# Side-chain replacements in a minibinder against RsfS

Target, the ribosomal silencing factor RsfS from Gammaproteobacteria: MLREELKDFLADKADDMKAENIQIINVEGKSNVTDFMIVCTGTSKRHVASIAEHASEEVKKMGMDPLAMDGEEQGEWVILDMGTSMLHVMQEEQRELYQLEKLWG

Starting design, a minibinder of 63 residues: MTKEEEREVLEIFERLYEPVNSPVRFRAAKAIIESAAGIDERVRDYALRQLRESYERKRRAAR

Co-folded model of the target and the binder:
Amino acid sequence: MLREELKDFLADKADDMKAENIQIINVEGKSNVTDFMIVCTGTSKRHVASIAEHASEEVKKMGMDPLAMDGEEQGEWVILDMGTSMLHVMQEEQRELYQLEKLWG
Amino acid sequence: MTKEEEREVLEIFERLYEPVNSPVRFRAAKAIIESAAGIDERVRDYALRQLRESYERKRRAAR
Repeated sequence: MLREELKDFLADKADDMKAENIQIINVEGKSNVTDFMIVCTGTSKRHVASIAEHASEEVKKMGMDPLAMDGEEQGEWVILDMGTSMLHVMQEEQRELYQLEKLWG
Repeated sequence: MTKEEEREVLEIFERLYEPVNSPVRFRAAKAIIESAAGIDERVRDYALRQLRESYERKRRAAR
């Protein structure tokens, strides 16, 4: 799967699980860590974890291997690292704490 | 950027890097700081240094 398709796939899988406020942030040329960040919000610890788990399962079905997933047990800010894209799933409290929209405005 | 804006951004970055204790979290914090818009490069460079120093300190403490 191409990296541009991957970012859209991750957003689609977050949407499948009814994630809120889904944003795709293009960081090509700004960061050497990744190319895209997909940020979305879950309504509870369980919902946040479920969104990330679903996305992870779906990329694996497409034959890809996540580099890592972190934060699933806490369900506050879960990161699915695919290398060229990163999915960030947060509860609203964490999303407000880090003010990502302000940083990327 | 104004001094007030600089202070606000640095507080956000500190909240971001202070809890970083894993490679995945480090990569995420780095990407966010690198991609932040409308900040002076000296502020970005400082935050990236603080991220690395904080992370390395926590790694040593965990051993």

The site on RsfS spanned a loop around Ser31 and Val33, a strand surface bearing Asp70, Trp77, Ile79 and Asp81, and a helical stretch from Leu97 to Trp104. The binder's first helix lay against the helical stretch, and its second crossed the strands to reach the loop.

All structures and changes in binding described here were computed, not measured. Each round made one replacement in the parent, meaning the best design up to that point, and was judged against it.

## Round 1: binder position 25

Lysine was put in place of Arg25, in the second helix. The arginine formed a salt bridge with target Asp70, hydrogen-bonded to the Trp77 backbone and lay against Trp77 and Ile79. The replacement was predicted to stabilize the complex and was carried forward.

Lysine kept both polar bonds and still touched Trp77 and Ile79. Binder Pro19 now met target Trp77 and Tyr98, and binder Ser22 bonded to Asp70, although binder Val24 left target Ala68. The slimmer cation may have let the neighboring binder loop settle closer.

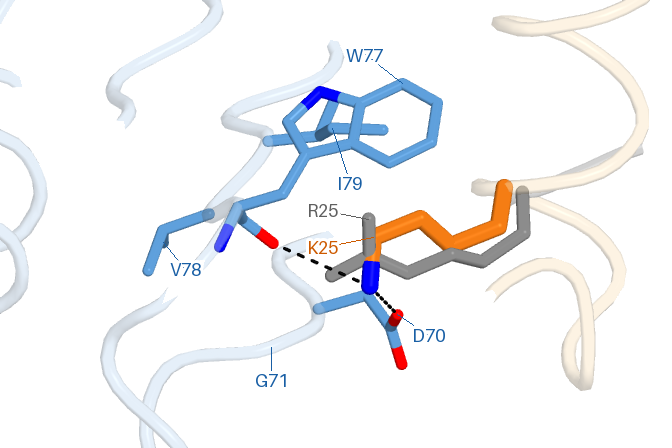
Lysine in place of Arg25 near target Asp70, Trp77 and Ile79, with the old side chain gray, the new one orange and target residues blue. These views use one predicted model apiece and draw its polar contacts as dashes; the discussion ignores those that don't recur across predictions.

## Round 2: binder position 47

Glycine went in place of Ala47, a third-helix residue with no lasting target contact. The prediction was a more stable complex, so the parent now carried Lys25 and Gly47.

Glycine made no contact either, and binder Ala31 lost touch with target Met37. The contacts did not explain the gain.

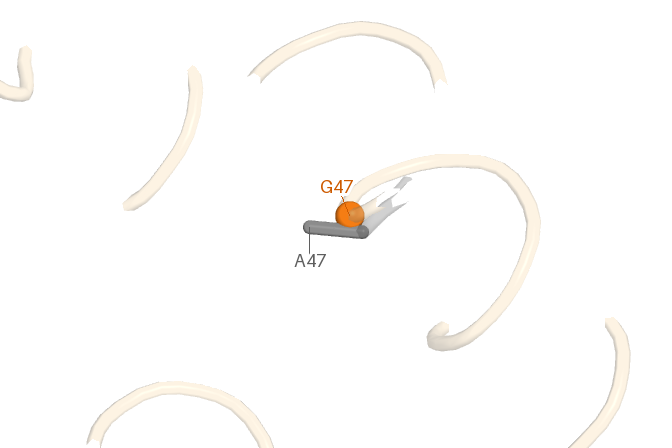
Glycine in place of Ala47, with no target residue near enough to draw.

## Round 3: binder position 25

Arginine was returned in place of Lys25, which engaged target Asp70, Trp77 and Ile79. This was predicted to destabilize the complex, and lysine stayed.

Arginine made the same salt bridge and backbone hydrogen bond, but it no longer rested on Trp77, nor did binder Ala28. The bond from binder Ser22 to Asp70 also disappeared. As in round 1, lysine seemed to accommodate its neighbors better.

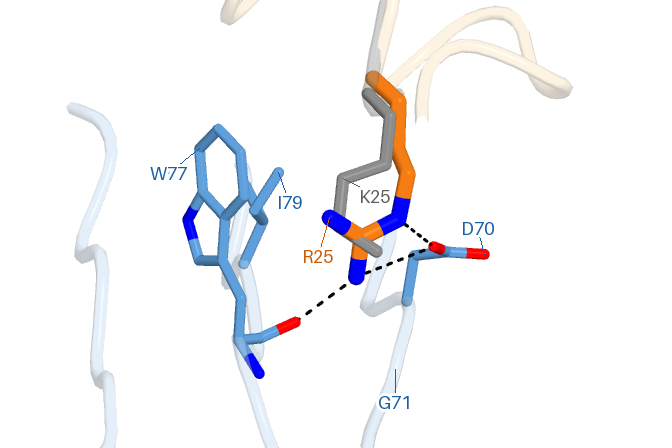
Arginine in place of Lys25, beside target Asp70, Trp77 and Ile79.

## Round 4: binder position 35

Aspartate was tried in place of Ser35, which ended the second helix, touched target Val27 and Lys30, and hydrogen-bonded to Trp104. A less stable complex was predicted.

Aspartate gained a salt bridge with target Lys30 and a bond to the Gly105 backbone, but gave up the bond to Trp104. Binder Ala37 also lost contact with that tryptophan. The new ion pair apparently did not make up for the fit of the small hydroxyl.

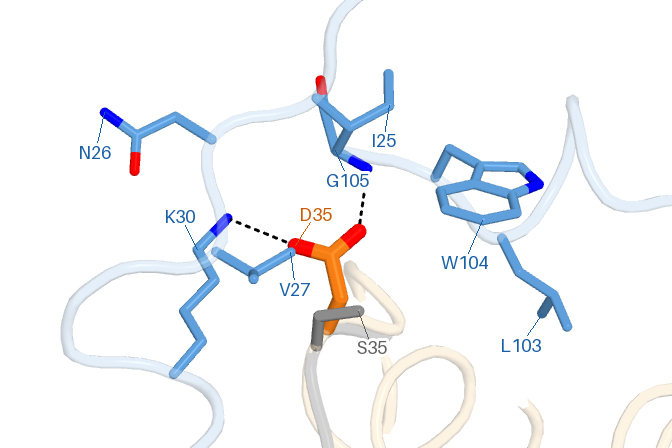
Aspartate in place of Ser35, among target Val27, Lys30, Trp104 and Gly105.

## Round 5: binder position 27

Methionine was put in place of Arg27. This second-helix arginine lay along target Val33, bonded to its backbone and formed a salt bridge with Asp81. Predicted stability was essentially unchanged, and the parent was retained.

Methionine kept only the nonpolar contact with Val33, and binder Glu34 lost its bond to the backbone of target Asn32. The salt bridge thus appeared dispensable when a long side chain remained.

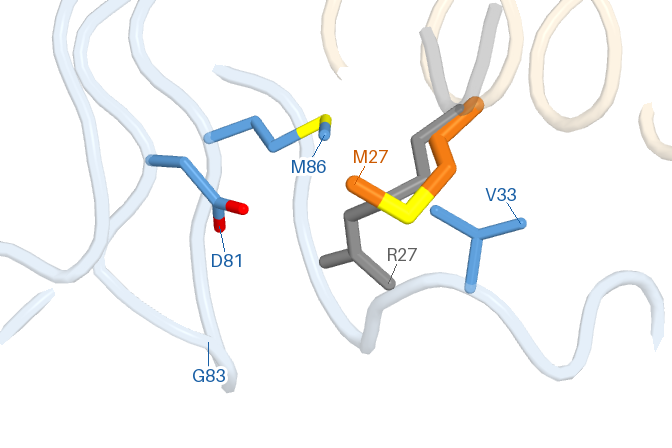
Methionine in place of Arg27, near target Val33, Asp81 and Met86.

## Round 6: binder position 27

Threonine went in place of the same Arg27, between target Val33 and Asp81. The replacement was predicted to destabilize the complex.

Threonine touched Val33 and lost the same polar bonds as methionine, so those losses could not explain the difference. A short, β-branched residue probably covered Val33 less well and suited the helix less.

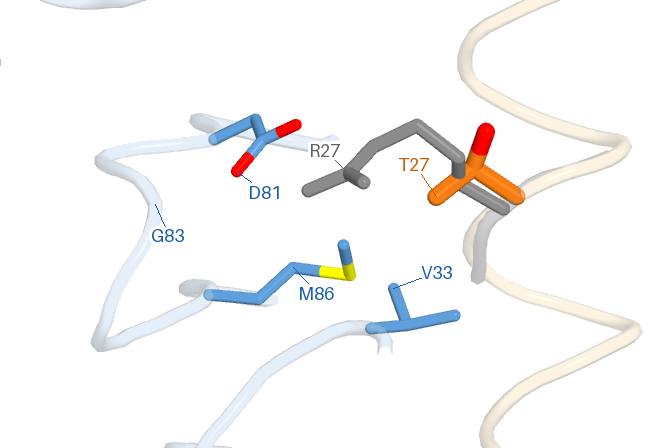
Threonine in place of Arg27, near target Val33 and Asp81.

## Round 7: binder position 12

Methionine was tried in place of Ile12, which lay in the first helix against target Gln99, Lys102 and Leu103. The complex was predicted to be about as stable as before, and isoleucine stayed.

Methionine reached the same residues, while binder Arg15 added a hydrogen bond to Gln99. Either nonpolar shape seemed adequate for this patch.

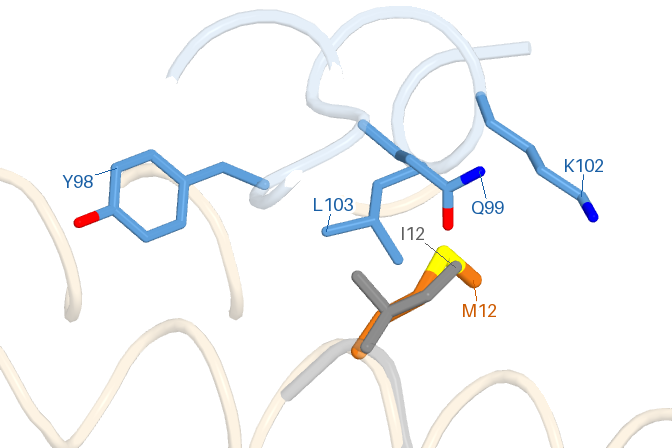
Methionine in place of Ile12, against target Gln99, Lys102 and Leu103.

## Round 8: binder position 34

Lysine was put in place of Glu34, a second-helix residue that hydrogen-bonded to target Ser31 and the Asn32 backbone. The charge reversal was predicted to destabilize the complex.

Lysine touched Ser31 and bonded to Asn32, but the original hydrogen bonds were gone, as was the one from binder Lys30 to Asn32. Unlike glutamate, lysine cannot accept hydrogen bonds, and it may also have been repelled by the target's own Lys30.

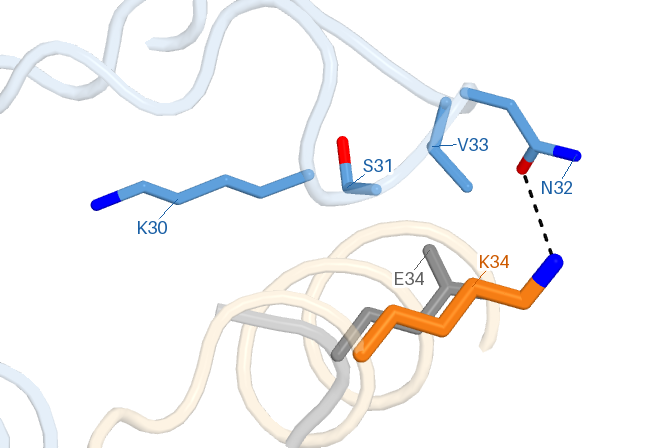
Lysine in place of Glu34, beside target Lys30, Ser31 and Asn32.

## Round 9: binder position 34

Glutamine went in place of Glu34, the partner of target Ser31 and Asn32. No appreciable change in stability was predicted, and glutamate was kept.

Glutamine preserved the original hydrogen bonds and added one to Asn32, while binder Lys30 again lost its own. Together with round 8, this suggested that the loop needed an acceptor more than a negative charge.

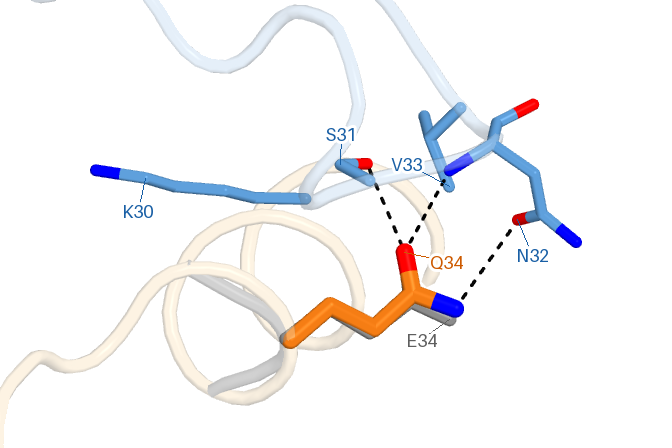
Glutamine in place of Glu34, beside target Ser31 and Asn32.

## Round 10: binder position 25

Leucine was tried in place of Lys25, which paired with target Asp70, bonded to the Trp77 backbone and touched Trp77 and Ile79. The predicted result was strong destabilization.

Only the nonpolar contact with Trp77 survived, and binder Pro19 left target Tyr98. Leucine probably deprived the acid and the backbone carbonyl of the partner that both lysine and arginine had supplied.

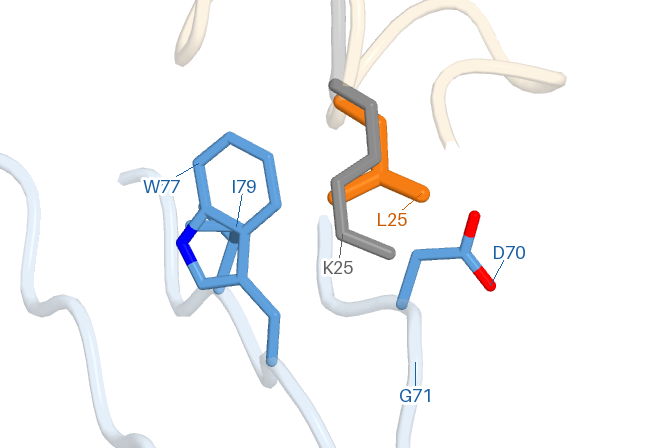
Leucine in place of Lys25, near target Asp70, Trp77 and Ile79.

## Round 11: binder position 16

Valine was put in place of Leu16, which extended from the first helix to target Trp77 and Tyr98. This was predicted to make the complex less stable.

Valine touched Tyr98 alone, and binder Pro19 lost that tyrosine. One carbon shorter than leucine, valine seemed unable to span the aromatic pair.

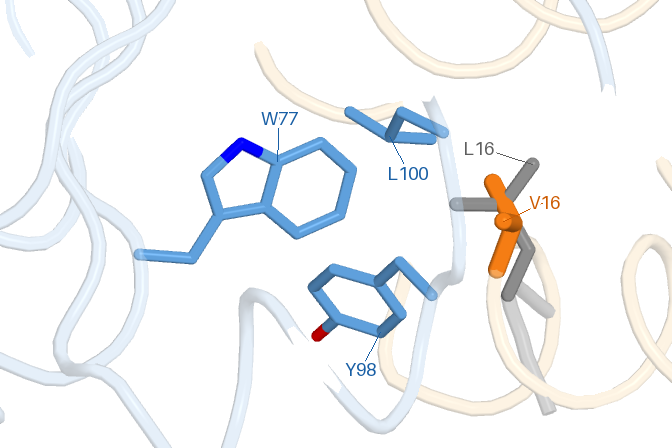
Valine in place of Leu16, near target Trp77, Tyr98 and Leu100.

## Round 12: binder position 36

Valine went in place of Ala36, which touched target Leu103 from the loop after the second helix. Predicted stability stayed about level, and the parent was retained.

Valine also touched Leu103. Binder Val9 gained contact with that leucine while binder Phe13 lost it, among other shifts. The extra bulk seemed to redistribute the packing without improving it.

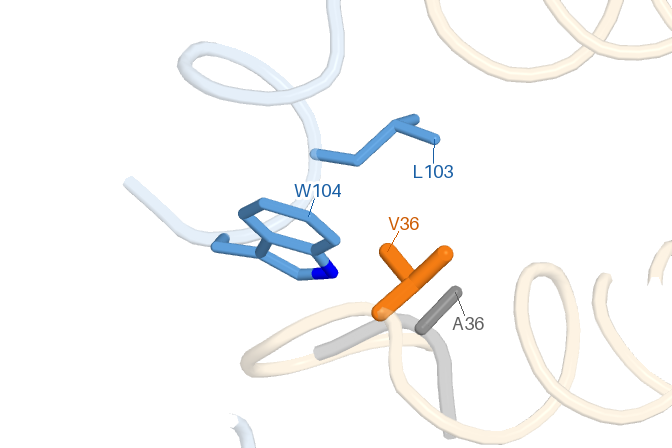
Valine in place of Ala36, beside target Leu103 and Trp104.

## Round 13: binder position 16

Aspartate was tried in place of Leu16, the residue bridging target Trp77 and Tyr98. It was predicted to destabilize the complex severely.

Aspartate held no lasting target contact, and binder Ile32 came away from Trp77. Valine had retained part of the nonpolar contact, whereas a short, charged group probably forfeited all of it to stay in water.

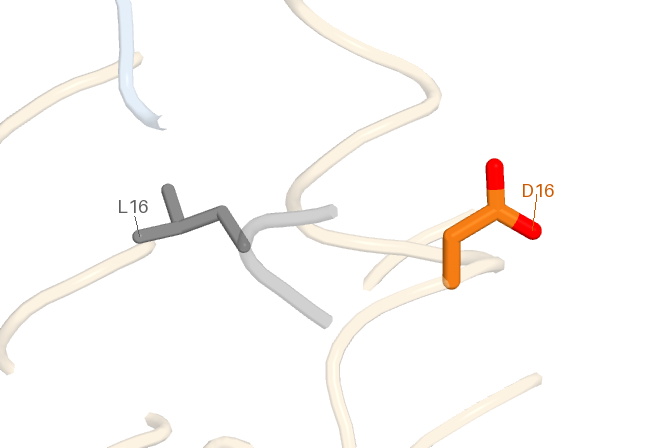
Aspartate in place of Leu16, with the old binder laid onto the new pose and no target residue near enough to draw.

## Round 14: binder position 29

Phenylalanine was put in place of Ala29, a second-helix residue without a lasting target contact. The replacement was predicted to stabilize the complex, and it joined Lys25 and Gly47 in the parent.

The new ring lay against target Trp77, probably covering surface that alanine could not reach. The first helix also changed contacts: binder Val9 met target Leu103, binder Ile12 left Gln99, and binder Arg15 moved from Leu97 to Tyr98.

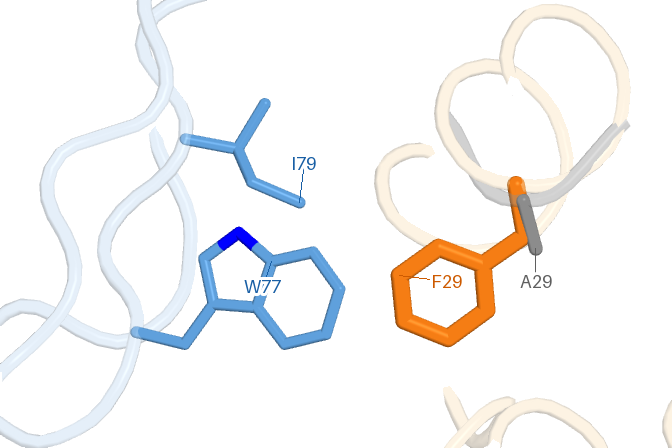
Phenylalanine in place of Ala29, beside target Trp77 and Ile79.

## Round 15: binder position 39

Leucine went in place of Ile39, which sat in the loop after the second helix and made no lasting target contact. A large loss of stability was predicted for the complex.

Leucine made no contact either, and binder Arg15 even regained target Leu97, so the interface offered no explanation. Isoleucine's shape may have mattered within the binder's own fold.

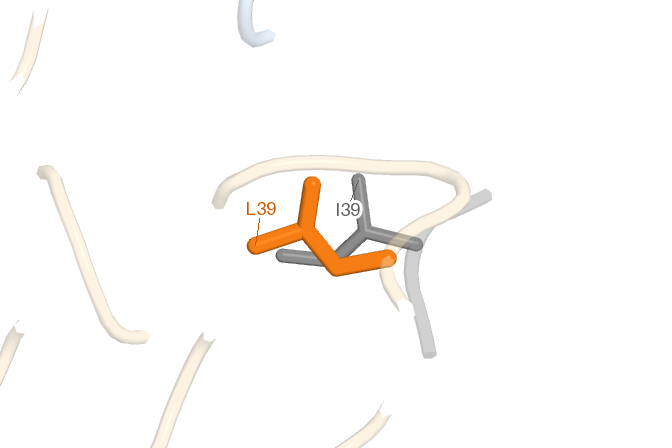
Leucine in place of Ile39, with no target residue near enough to draw.

## Round 16: binder position 15

Leucine was tried in place of Arg15, which now leaned from the first helix onto target Tyr98. The effect on predicted stability was negligible, and arginine stayed.

Leucine touched both Leu97 and Tyr98, while binder Ser22 lost its bond to target Asp70. A nonpolar side chain could apparently substitute for arginine's hydrocarbon stem.

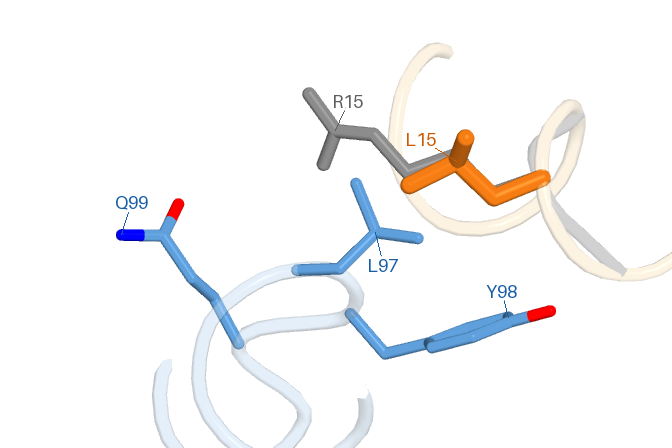
Leucine in place of Arg15, against target Leu97 and Tyr98.

## Round 17: binder position 31

Glutamate was put in place of Ala31, which faced target Val33 from the second helix. The complex was predicted to be strongly destabilized.

Glutamate hydrogen-bonded to target Ser31 and Thr34, but the Val33 contact was lost, along with the bond from binder Glu34 to the Asn32 backbone. Crowding a carboxylate into this largely nonpolar space probably cost more than the new bonds returned.

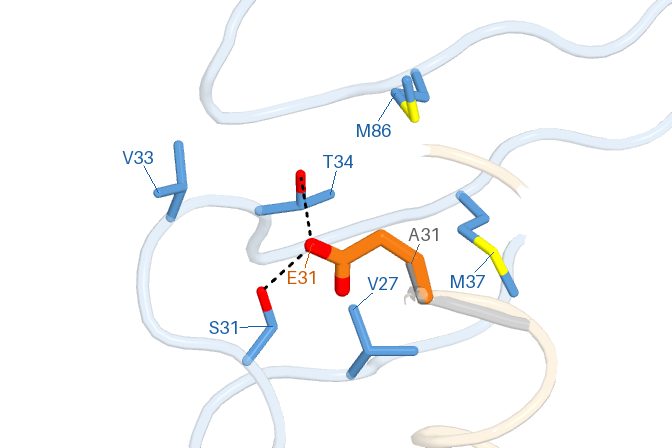
Glutamate in place of Ala31, among target Ser31, Val33, Thr34 and Met37.

## Round 18: binder position 15

Glutamate went in place of Arg15, the residue leaning on target Tyr98. The prediction was a much less stable complex.

Glutamate still touched Tyr98, but binder Leu16 no longer did. Binder Ile12 and Ile32 also lost target Lys102 and Leu100, respectively. Since leucine had been tolerated, the likely cause was the added negative charge rather than the missing positive one.

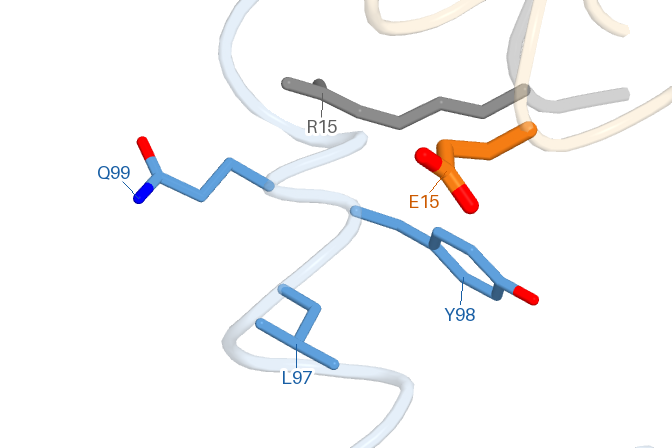
Glutamate in place of Arg15, near target Leu97, Tyr98 and Gln99.

## Round 19: binder position 35

Asparagine was tried in place of Ser35, which in this parent hydrogen-bonded to target Trp104. It was predicted to destabilize the complex sharply.

Asparagine touched Val27 and Trp104 without making that bond, and binder Ala36 left target Leu103. Both aspartate and its neutral counterpart had now lost the bond, which pointed to size and bonding geometry rather than charge.

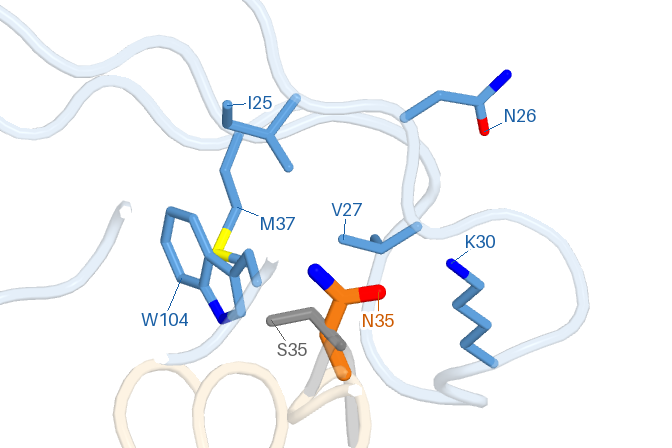
Asparagine in place of Ser35, among target Val27, Lys30 and Trp104.

## The final design

The best design came from round 14: MTKEEEREVLEIFERLYEPVNSPVKFRAFKAIIESAAGIDERVRDYGLRQLRESYERKRRAAR

It carried lysine in place of Arg25, phenylalanine in place of Ala29 and glycine in place of Ala47. Its complex was predicted to be far more stable than the starting one, and the interface was modelled with confidence.

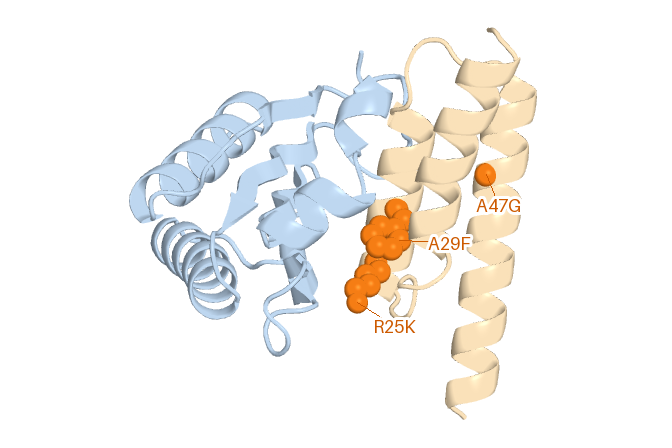
The final complex, with the target pale blue, the binder pale orange and the side chains that differ from the start as orange spheres.

## What the predictions favored

The predictions favored nonpolar cover around target Trp77 and Tyr98, supplied by binder Leu16, Phe29 and Ile32. Target Asp70 was best served by a cation at binder position 25, with lysine ahead of arginine. Position 12 accepted isoleucine or methionine against target Leu103, and position 15 accepted arginine or leucine against Tyr98.

Along the target loop, the predictions favored a long side chain at binder position 27, a small one at 31, and a hydrogen-bond acceptor at 34. Serine was preferred at 35, bonded to target Trp104. Away from the interface, Gly47 and Ile39 were favored for reasons the contacts did not reveal.

The replacements to avoid, by these predictions, were acids at binder positions 15, 16, 31 and 35, shorter branched residues at 16 and 27, leucine at 25 or 39, lysine at 34 and asparagine at 35. New polar bonds were not predicted to help where they displaced an existing close fit.